The site on this DUF5655 domain-containing protein from Fournierella posed a mixed chemical problem. Its strands offered largely nonpolar and small polar side chains, while the surrounding loops were rich in serine, lysine and arginine. A binder had to cover the nonpolar surface without leaving the polar groups short of partners.

Target sequence: MPRKEAGTMNGDALCFFDGKPEELALYEALEARIFSEIENVRLKVSKSQISFYSRRLFACVSFLRARRKAELPAHYIVLTLGLDRPLDTPRAAVVTEPYPNRWTHHFVLSRKEEIDDELMGWVKQAAVFAAVK

Starting nanobody: QVQLQESGGGLVQAGGSLRLSCAASGTTVDDSIFGWYRQAPGKEREFVATILFEEWTYYADSVKGRFTISRDNAKNTVYLQMNSLKPEDTAVYYCAVTVLSEGGPRYWGQGTQVTVSS

Predicted starting complex, target first:
Amino acid sequence: MPRKEAGTMNGDALCFFDGKPEELALYEALEARIFSEIENVRLKVSKSQISFYSRRLFACVSFLRARRKAELPAHYIVLTLGLDRPLDTPRAAVVTEPYPNRWTHHFVLSRKEEIDDELMGWVKQAAVFAAVK
Amino acid sequence: QVQLQESGGGLVQAGGSLRLSCAASGTTVDDSIFGWYRQAPGKEREFVATILFEEWTYYADSVKGRFTISRDNAKNTVYLQMNSLKPEDTAVYYCAVTVLSEGGPRYWGQGTQVTVSS
């Protein structure tokens, strides 16, 4: 299973975005903030997702269709976060409760400006929540 | 329209294994979360397992370590491998799908009976 050290782009992550330069730019901005702001982060690249772990999986990046096709930007990534409560924010395209008291939030990101302190606050909460469960 | 069909239920002795299948149509892996639920006679339906993507899974505490949820994207099918079965696992098992591109509505299959004898 490929792993990434801080400050070096994973070769498998680059392949995940092959032919998708706009999506890669969004991902790089997000990845940089995650590794900078969350301690002991590892990632794993799979066919359909890039998973972020501290001790446990707390976030995924994917191309999930979290809205109807006509409502999706031409170039986007989806950040998925697991929390112990649903967020009341229009920024989450879909919020579901796949298991009692575990809420997944799917954020469609299409501009680097959306990777802001509010979003990173939620990422940090997801990392804390994953660590205690 | 979304349709789910469960199969693979039956009668098995305690300690045995069964594999349930859920064939889906009208939805794709790109916009869906799949799960298994069960309902024993006289009880409320309860969560068993769910899978998001390839490896983001959750399990009820009562089945953790014994049950494994998985999916085969080419067949648009979700599985529940049930090992070390106990009489307490006796229930009708339902497949469910949450369609994210529609805002998260959940659709249910008709169910398949699992009976575990002592």

Residues are numbered sequentially along each chain, not by an antibody scheme. Nothing was tested at the bench, so all structures and effects on binding are computed predictions. Each design was compared with the parent sequence, the best one up to that point, and every edit refers to the nanobody.

## Design 1: E55A and S101L

E55A in CDR2 and S101L in CDR3 together made a far poorer predicted binder. In the parent, Glu55 formed a salt bridge with target Lys44 and hydrogen bonds with target Ser46 and Tyr53, while Ser101 bonded backbone to backbone with target Arg68. The variant could not be placed reliably. Alanine cannot replace a carboxylate's interactions, a plausible cause, although the leucine may have contributed.

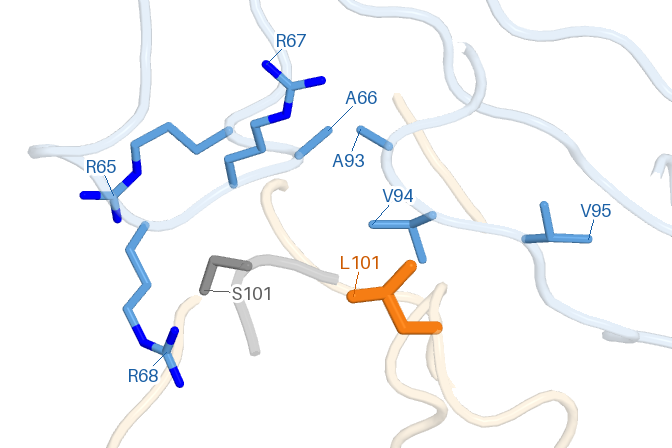
S101L laid onto the parent's pose near target Arg65, Arg68 and Val94, with the old side chain gray, the new one orange and target residues blue. Dashes in these pictures mark polar contacts in a single prediction; a bond that most other predictions lack is treated as absent in the text.

## Design 2: I33V

With I33V in CDR1, the nanobody was a better predicted binder, and this became the parent sequence. Ile33 had only grazed target Thr96, Thr104 and His106, and valine made no lasting contact. The binder's Trp56 gained target Thr104, while its Phe53 and Glu54 lost contacts. Removing a carbon may have let CDR2 settle differently.

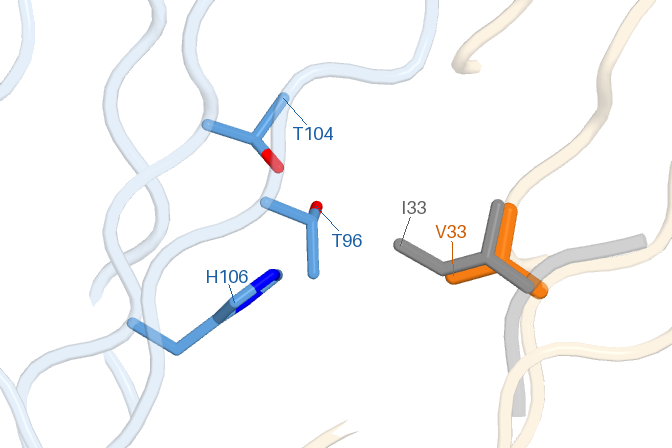
I33V beside target Thr96, Thr104 and His106.

## Design 3: T28D

T28D in CDR1 gave a poorer predicted binder. Thr28 had brushed target Arg65, but aspartate did not engage it despite the complementary charge. The binder's Asp30 also lost its backbone hydrogen bond to that arginine, and Trp56 lost target Phe58, suggesting a small, unfavorable shift.

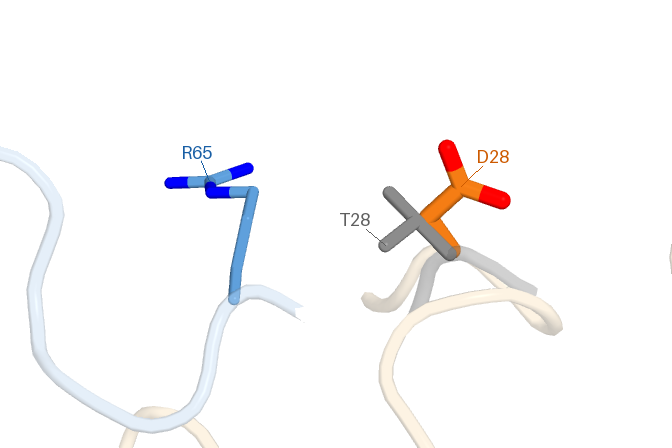
T28D beside target Arg65.

## Design 4: L52Y

The CDR2 edit L52Y also produced a poorer predicted binder. Leu52 had lain at the margin of target Gln49, Thr80 and His106. Tyrosine hydrogen-bonded to target Thr96 and rested against Thr104 and His106, but the binder's Trp56 lost target Gly82 and Thr104. The new ring may have competed with the tryptophan for space.

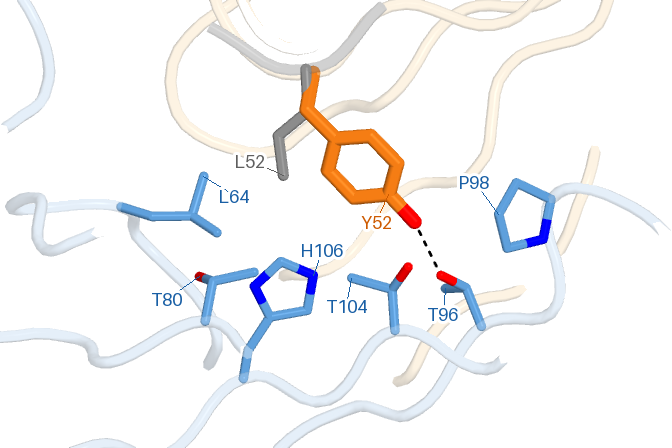
L52Y among target Thr80, Thr96, Thr104 and His106.

## Design 5: T98S

A poorer predicted binder resulted from T98S in CDR3. Threonine's light touch on target Thr96 disappeared with serine, and the hydrogen bond to target Ser46 passed from the binder's Glu55 to Glu54. These changes explain little, though the branched threonine may have helped hold the loop's shape.

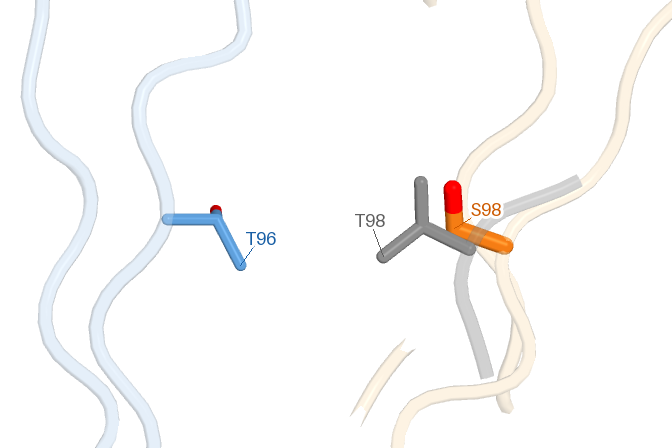
T98S beside target Thr96.

## Design 6: E55D and W56I

Pairing E55D with W56I in CDR2 yielded a far poorer predicted binder, with no dependable bound arrangement. Glu55 had reached target Lys44, Ser46, Ser51 and Tyr53, and Trp56 had covered target Leu57 through Cys60, Thr80 through Gly82, and Thr104. Aspartate keeps the charge with less reach, and isoleucine keeps the hydrophobicity without the broad face. Either loss could have been responsible.

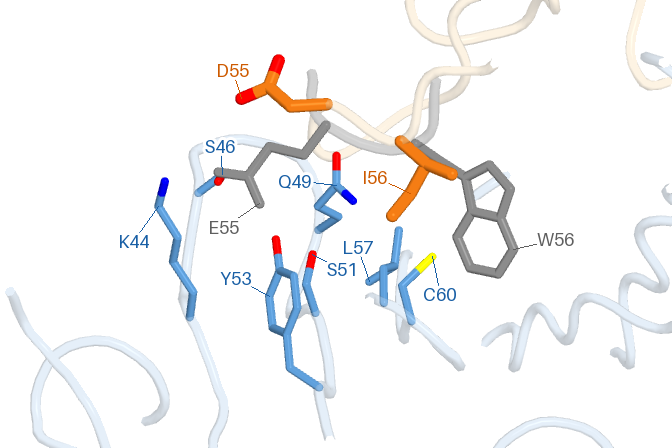
W56I and E55D laid onto the parent's pose near target Lys44, Ser46, Tyr53, Leu57 and Cys60.

## Design 7: D30E and F53Y

The design carrying D30E in CDR1 and F53Y in CDR2 was a far poorer predicted binder. Glu30 lost the backbone bond to target Arg65 and only skimmed Leu64. The new tyrosine kept phenylalanine's contacts with target Gln49, Cys60, Ser62 and Leu64, adding hydrogen bonds to Ser62 and Thr80. However, the binder's Glu55 lost target Ser46 and Trp56 lost target Thr104. The added bonds evidently did not compensate, though the edits' effects could not be separated.

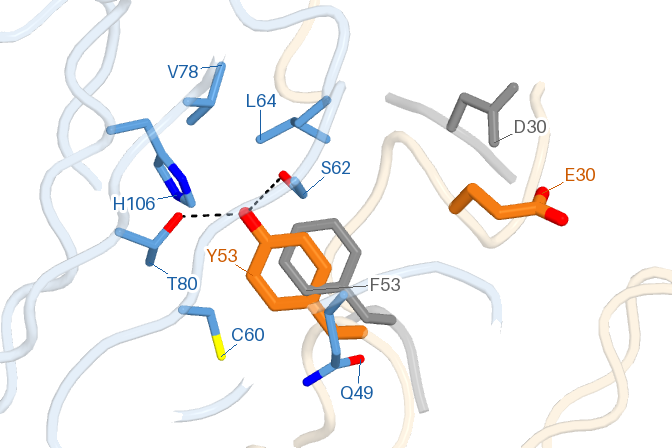
F53Y and D30E, with target Gln49, Cys60, Ser62, Leu64 and Thr80.

## Design 8: D30S and E54G

Combining D30S in CDR1 with E54G in CDR2 left a far poorer predicted binder whose position on the target was uncertain. Asp30 had bonded through its backbone to target Arg65, and Glu54 had hydrogen-bonded to target Ser48 and Gln49. Glycine removes a polar side chain and probably loosens the turn, but the serine's share was unknown.

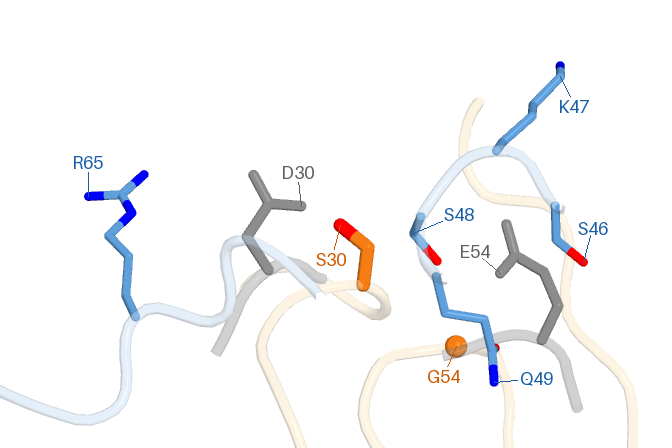
E54G and D30S laid onto the parent's pose near target Ser48, Gln49 and Arg65.

## Design 9: L52I and W56D

L52I and W56D, both in CDR2, made a far poorer predicted binder. Leu52 had been peripheral, whereas Trp56 had spread across the target patch around Leu57, Cys60 and Thr80. No convincing complex emerged. A small, charged aspartate seems ill suited to that mostly nonpolar surface, although the isoleucine was not tested alone.

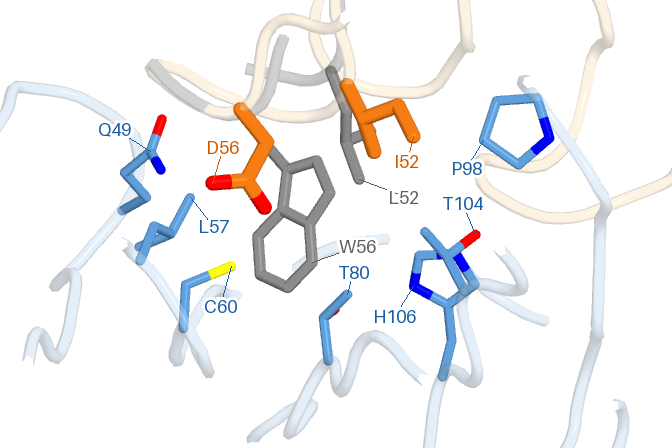
W56D and L52I laid onto the parent's pose near target Leu57, Cys60, Thr80 and Thr104.

## Design 10: W56F

On its own, W56F in CDR2 gave a far poorer predicted binder. Phenylalanine still met target Leu57, Cys60, Thr80 and Thr104, but gave up Phe58, Ala59, Leu81 and Gly82. The binder's Glu55 and Ser101 also lost hydrogen bonds, to target Ser51 and Arg68 respectively. Aromatic character was apparently insufficient without the full area of the indole.

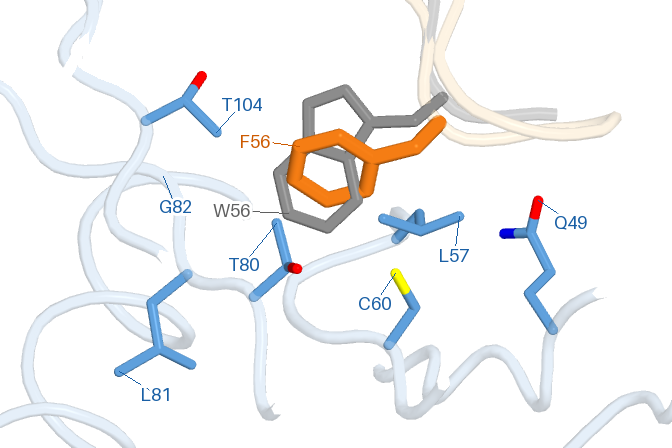
W56F against target Leu57, Cys60, Thr80, Leu81 and Gly82.

## Design 11: F53L

F53L in CDR2 produced a better predicted binder and was carried forward in the parent sequence. Leucine retained target Gln49 and Ser62 but released Cys60 and Leu64. The binder's Leu52 took up contact with Leu64, and Glu54 engaged target Lys47, including its backbone, although Glu55 lost target Ser51. The smaller side chain may have let its neighbors fit more closely.

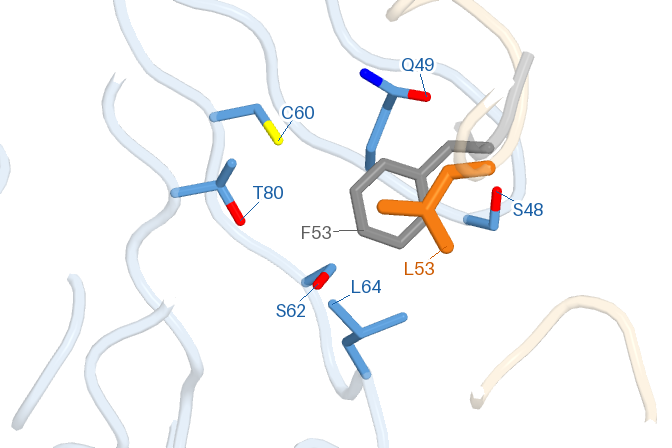
F53L among target Gln49, Cys60, Ser62 and Leu64.

## Design 12: D30S and L53P

A far poorer predicted binder came from D30S in CDR1 with L53P in CDR2. Asp30 had by then formed both a salt bridge and a backbone bond with target Arg65, and serine kept neither. Proline exchanged target Gln49 and Ser62 for Leu64, while the binder's Glu54 lost its bond to the target Lys47 backbone. The missing charge, a constrained turn or both could account for the result.

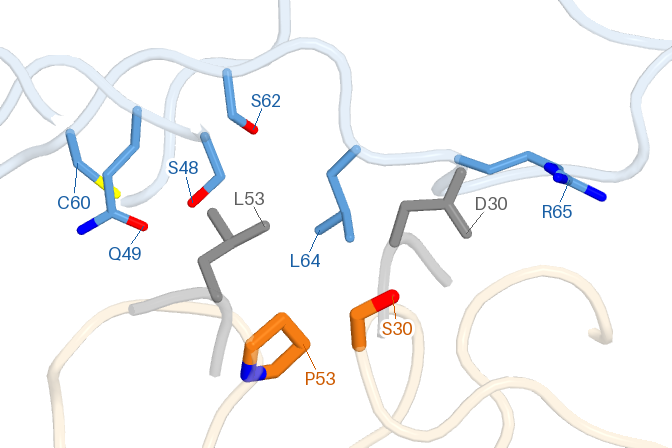
L53P and D30S, with target Gln49, Ser62, Leu64 and Arg65.

## Design 13: V33E and Y58H

V33E in CDR1 and Y58H in CDR2 together gave a better predicted binder, which became the parent sequence. Glu33 lightly touched target Thr96 and Pro98, where valine had made no lasting contact. His58 gave up tyrosine's contact with Pro98, stayed against target Tyr99 and Arg102, and added a hydrogen bond to Arg102. The binder's framework Tyr37 also bonded to the Pro98 backbone, while Thr28 lost a bond to target Arg65. Better polar pairing around the Pro98 loop may explain the gain, but neither edit was isolated.

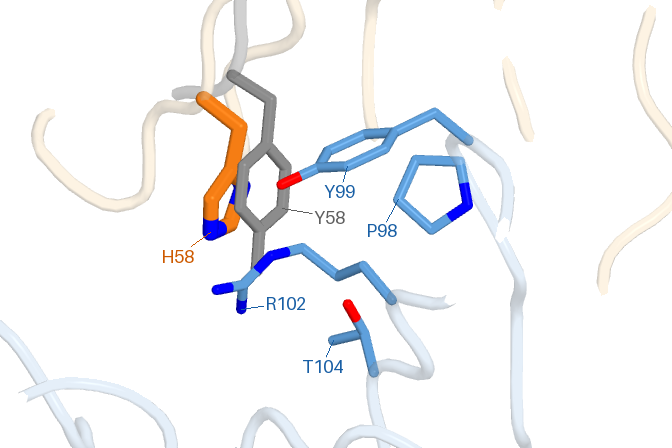
Y58H beside target Pro98, Tyr99 and Arg102.

## Design 14: T98L

With T98L in CDR3, the design was a far poorer predicted binder. Leucine pressed against target Thr96 and Pro98, where threonine had only grazed Thr96. Elsewhere, the binder's Asp30 lost its backbone bond to target Arg65, Leu53 lost target Leu64, and Leu100 lost target His106. The extra bulk may have propped the surfaces apart.

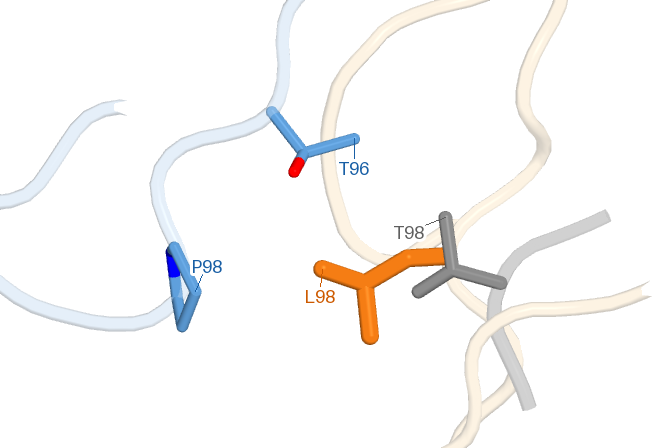
T98L beside target Thr96 and Pro98.

## Design 15: G104K

The CDR3 edit G104K led to a poorer predicted binder. Gly104 had sat just within reach of target Val94, and lysine found no stable partner. The binder's Thr28 and Glu55 actually regained hydrogen bonds, so the contacts did not explain the decline. The loop may have needed glycine's backbone freedom.

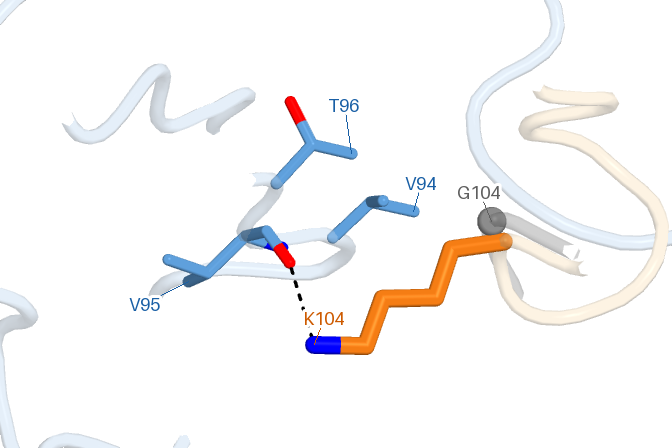
G104K near target Val94, Val95 and Thr96.

## Design 16: S101E

S101E in CDR3 was neither a better nor a poorer predicted binder to any clear degree, and it was not retained. Glutamate kept serine's backbone bond to target Arg65, added a salt bridge with it and touched Arg67. However, its backbone bond to target Arg68 disappeared, as did the one between the binder's Asp30 and Arg65. Gains and losses appeared to cancel.

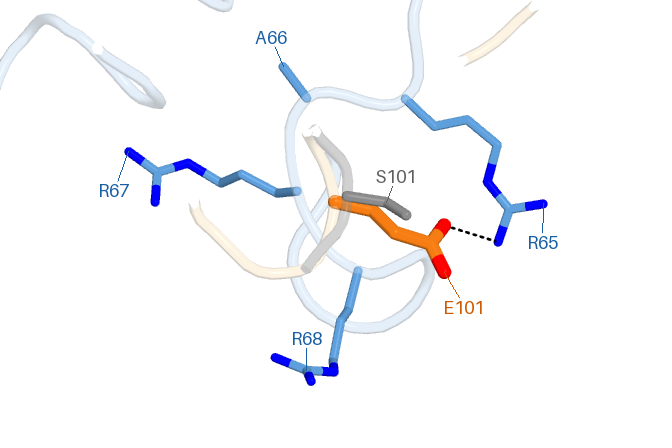
S101E beside target Arg65, Ala66, Arg67 and Arg68.

## The resulting nanobody

Design 13 was the best overall, a far better predicted binder than the starting nanobody, with a confidently modelled interface. Its net edits were I33E, F53L and Y58H.

Final sequence: QVQLQESGGGLVQAGGSLRLSCAASGTTVDDSEFGWYRQAPGKEREFVATILLEEWTHYADSVKGRFTISRDNAKNTVYLQMNSLKPEDTAVYYCAVTVLSEGGPRYWGQGTQVTVSS

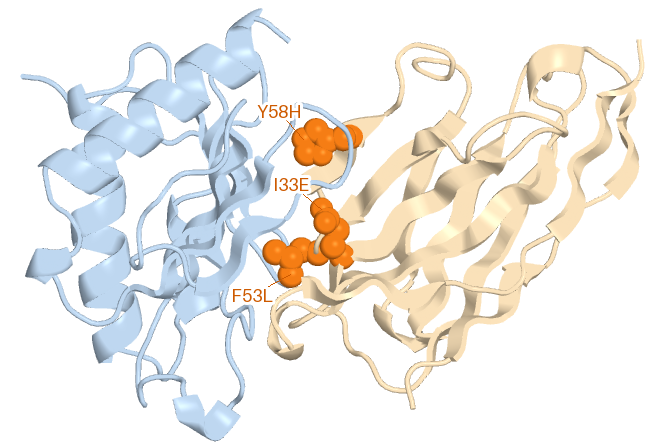
The final complex, with the target pale blue, the binder pale orange and side chains that differ from the start shown as orange spheres.

## What the predictions favored

The predictions favored an interface built around CDR2. The clearest requirement was tryptophan at binder position 56, covering the target surface around Leu57, Cys60 and Thr80, where even phenylalanine fell far short. Beside it, Glu54 bonded to target Lys47 through Gln49, and Glu55 to target Lys44, Ser46 and Tyr53. Both glutamates looked worth keeping, though they were changed only alongside other residues.

Around that core, moderate size was preferred: leucine over tyrosine at binder position 52, leucine over phenylalanine at 53, and threonine over both serine and leucine at 98. Glu33 and His58 were favored as a pair near the target's Pro98 loop. The binder's Asp30, Asp31 and Ser101 engaged target Arg65, while Leu100 supplied nonpolar contact with target Leu64, Val94 and His106.

The predictions argued against shrinking Trp56, adding bulk at binder positions 52 and 98, or replacing Gly104 with lysine. Extra acidic residues near target Arg65 brought no benefit, and new hydrogen bonds or salt bridges did not reliably help when established contacts were lost in exchange.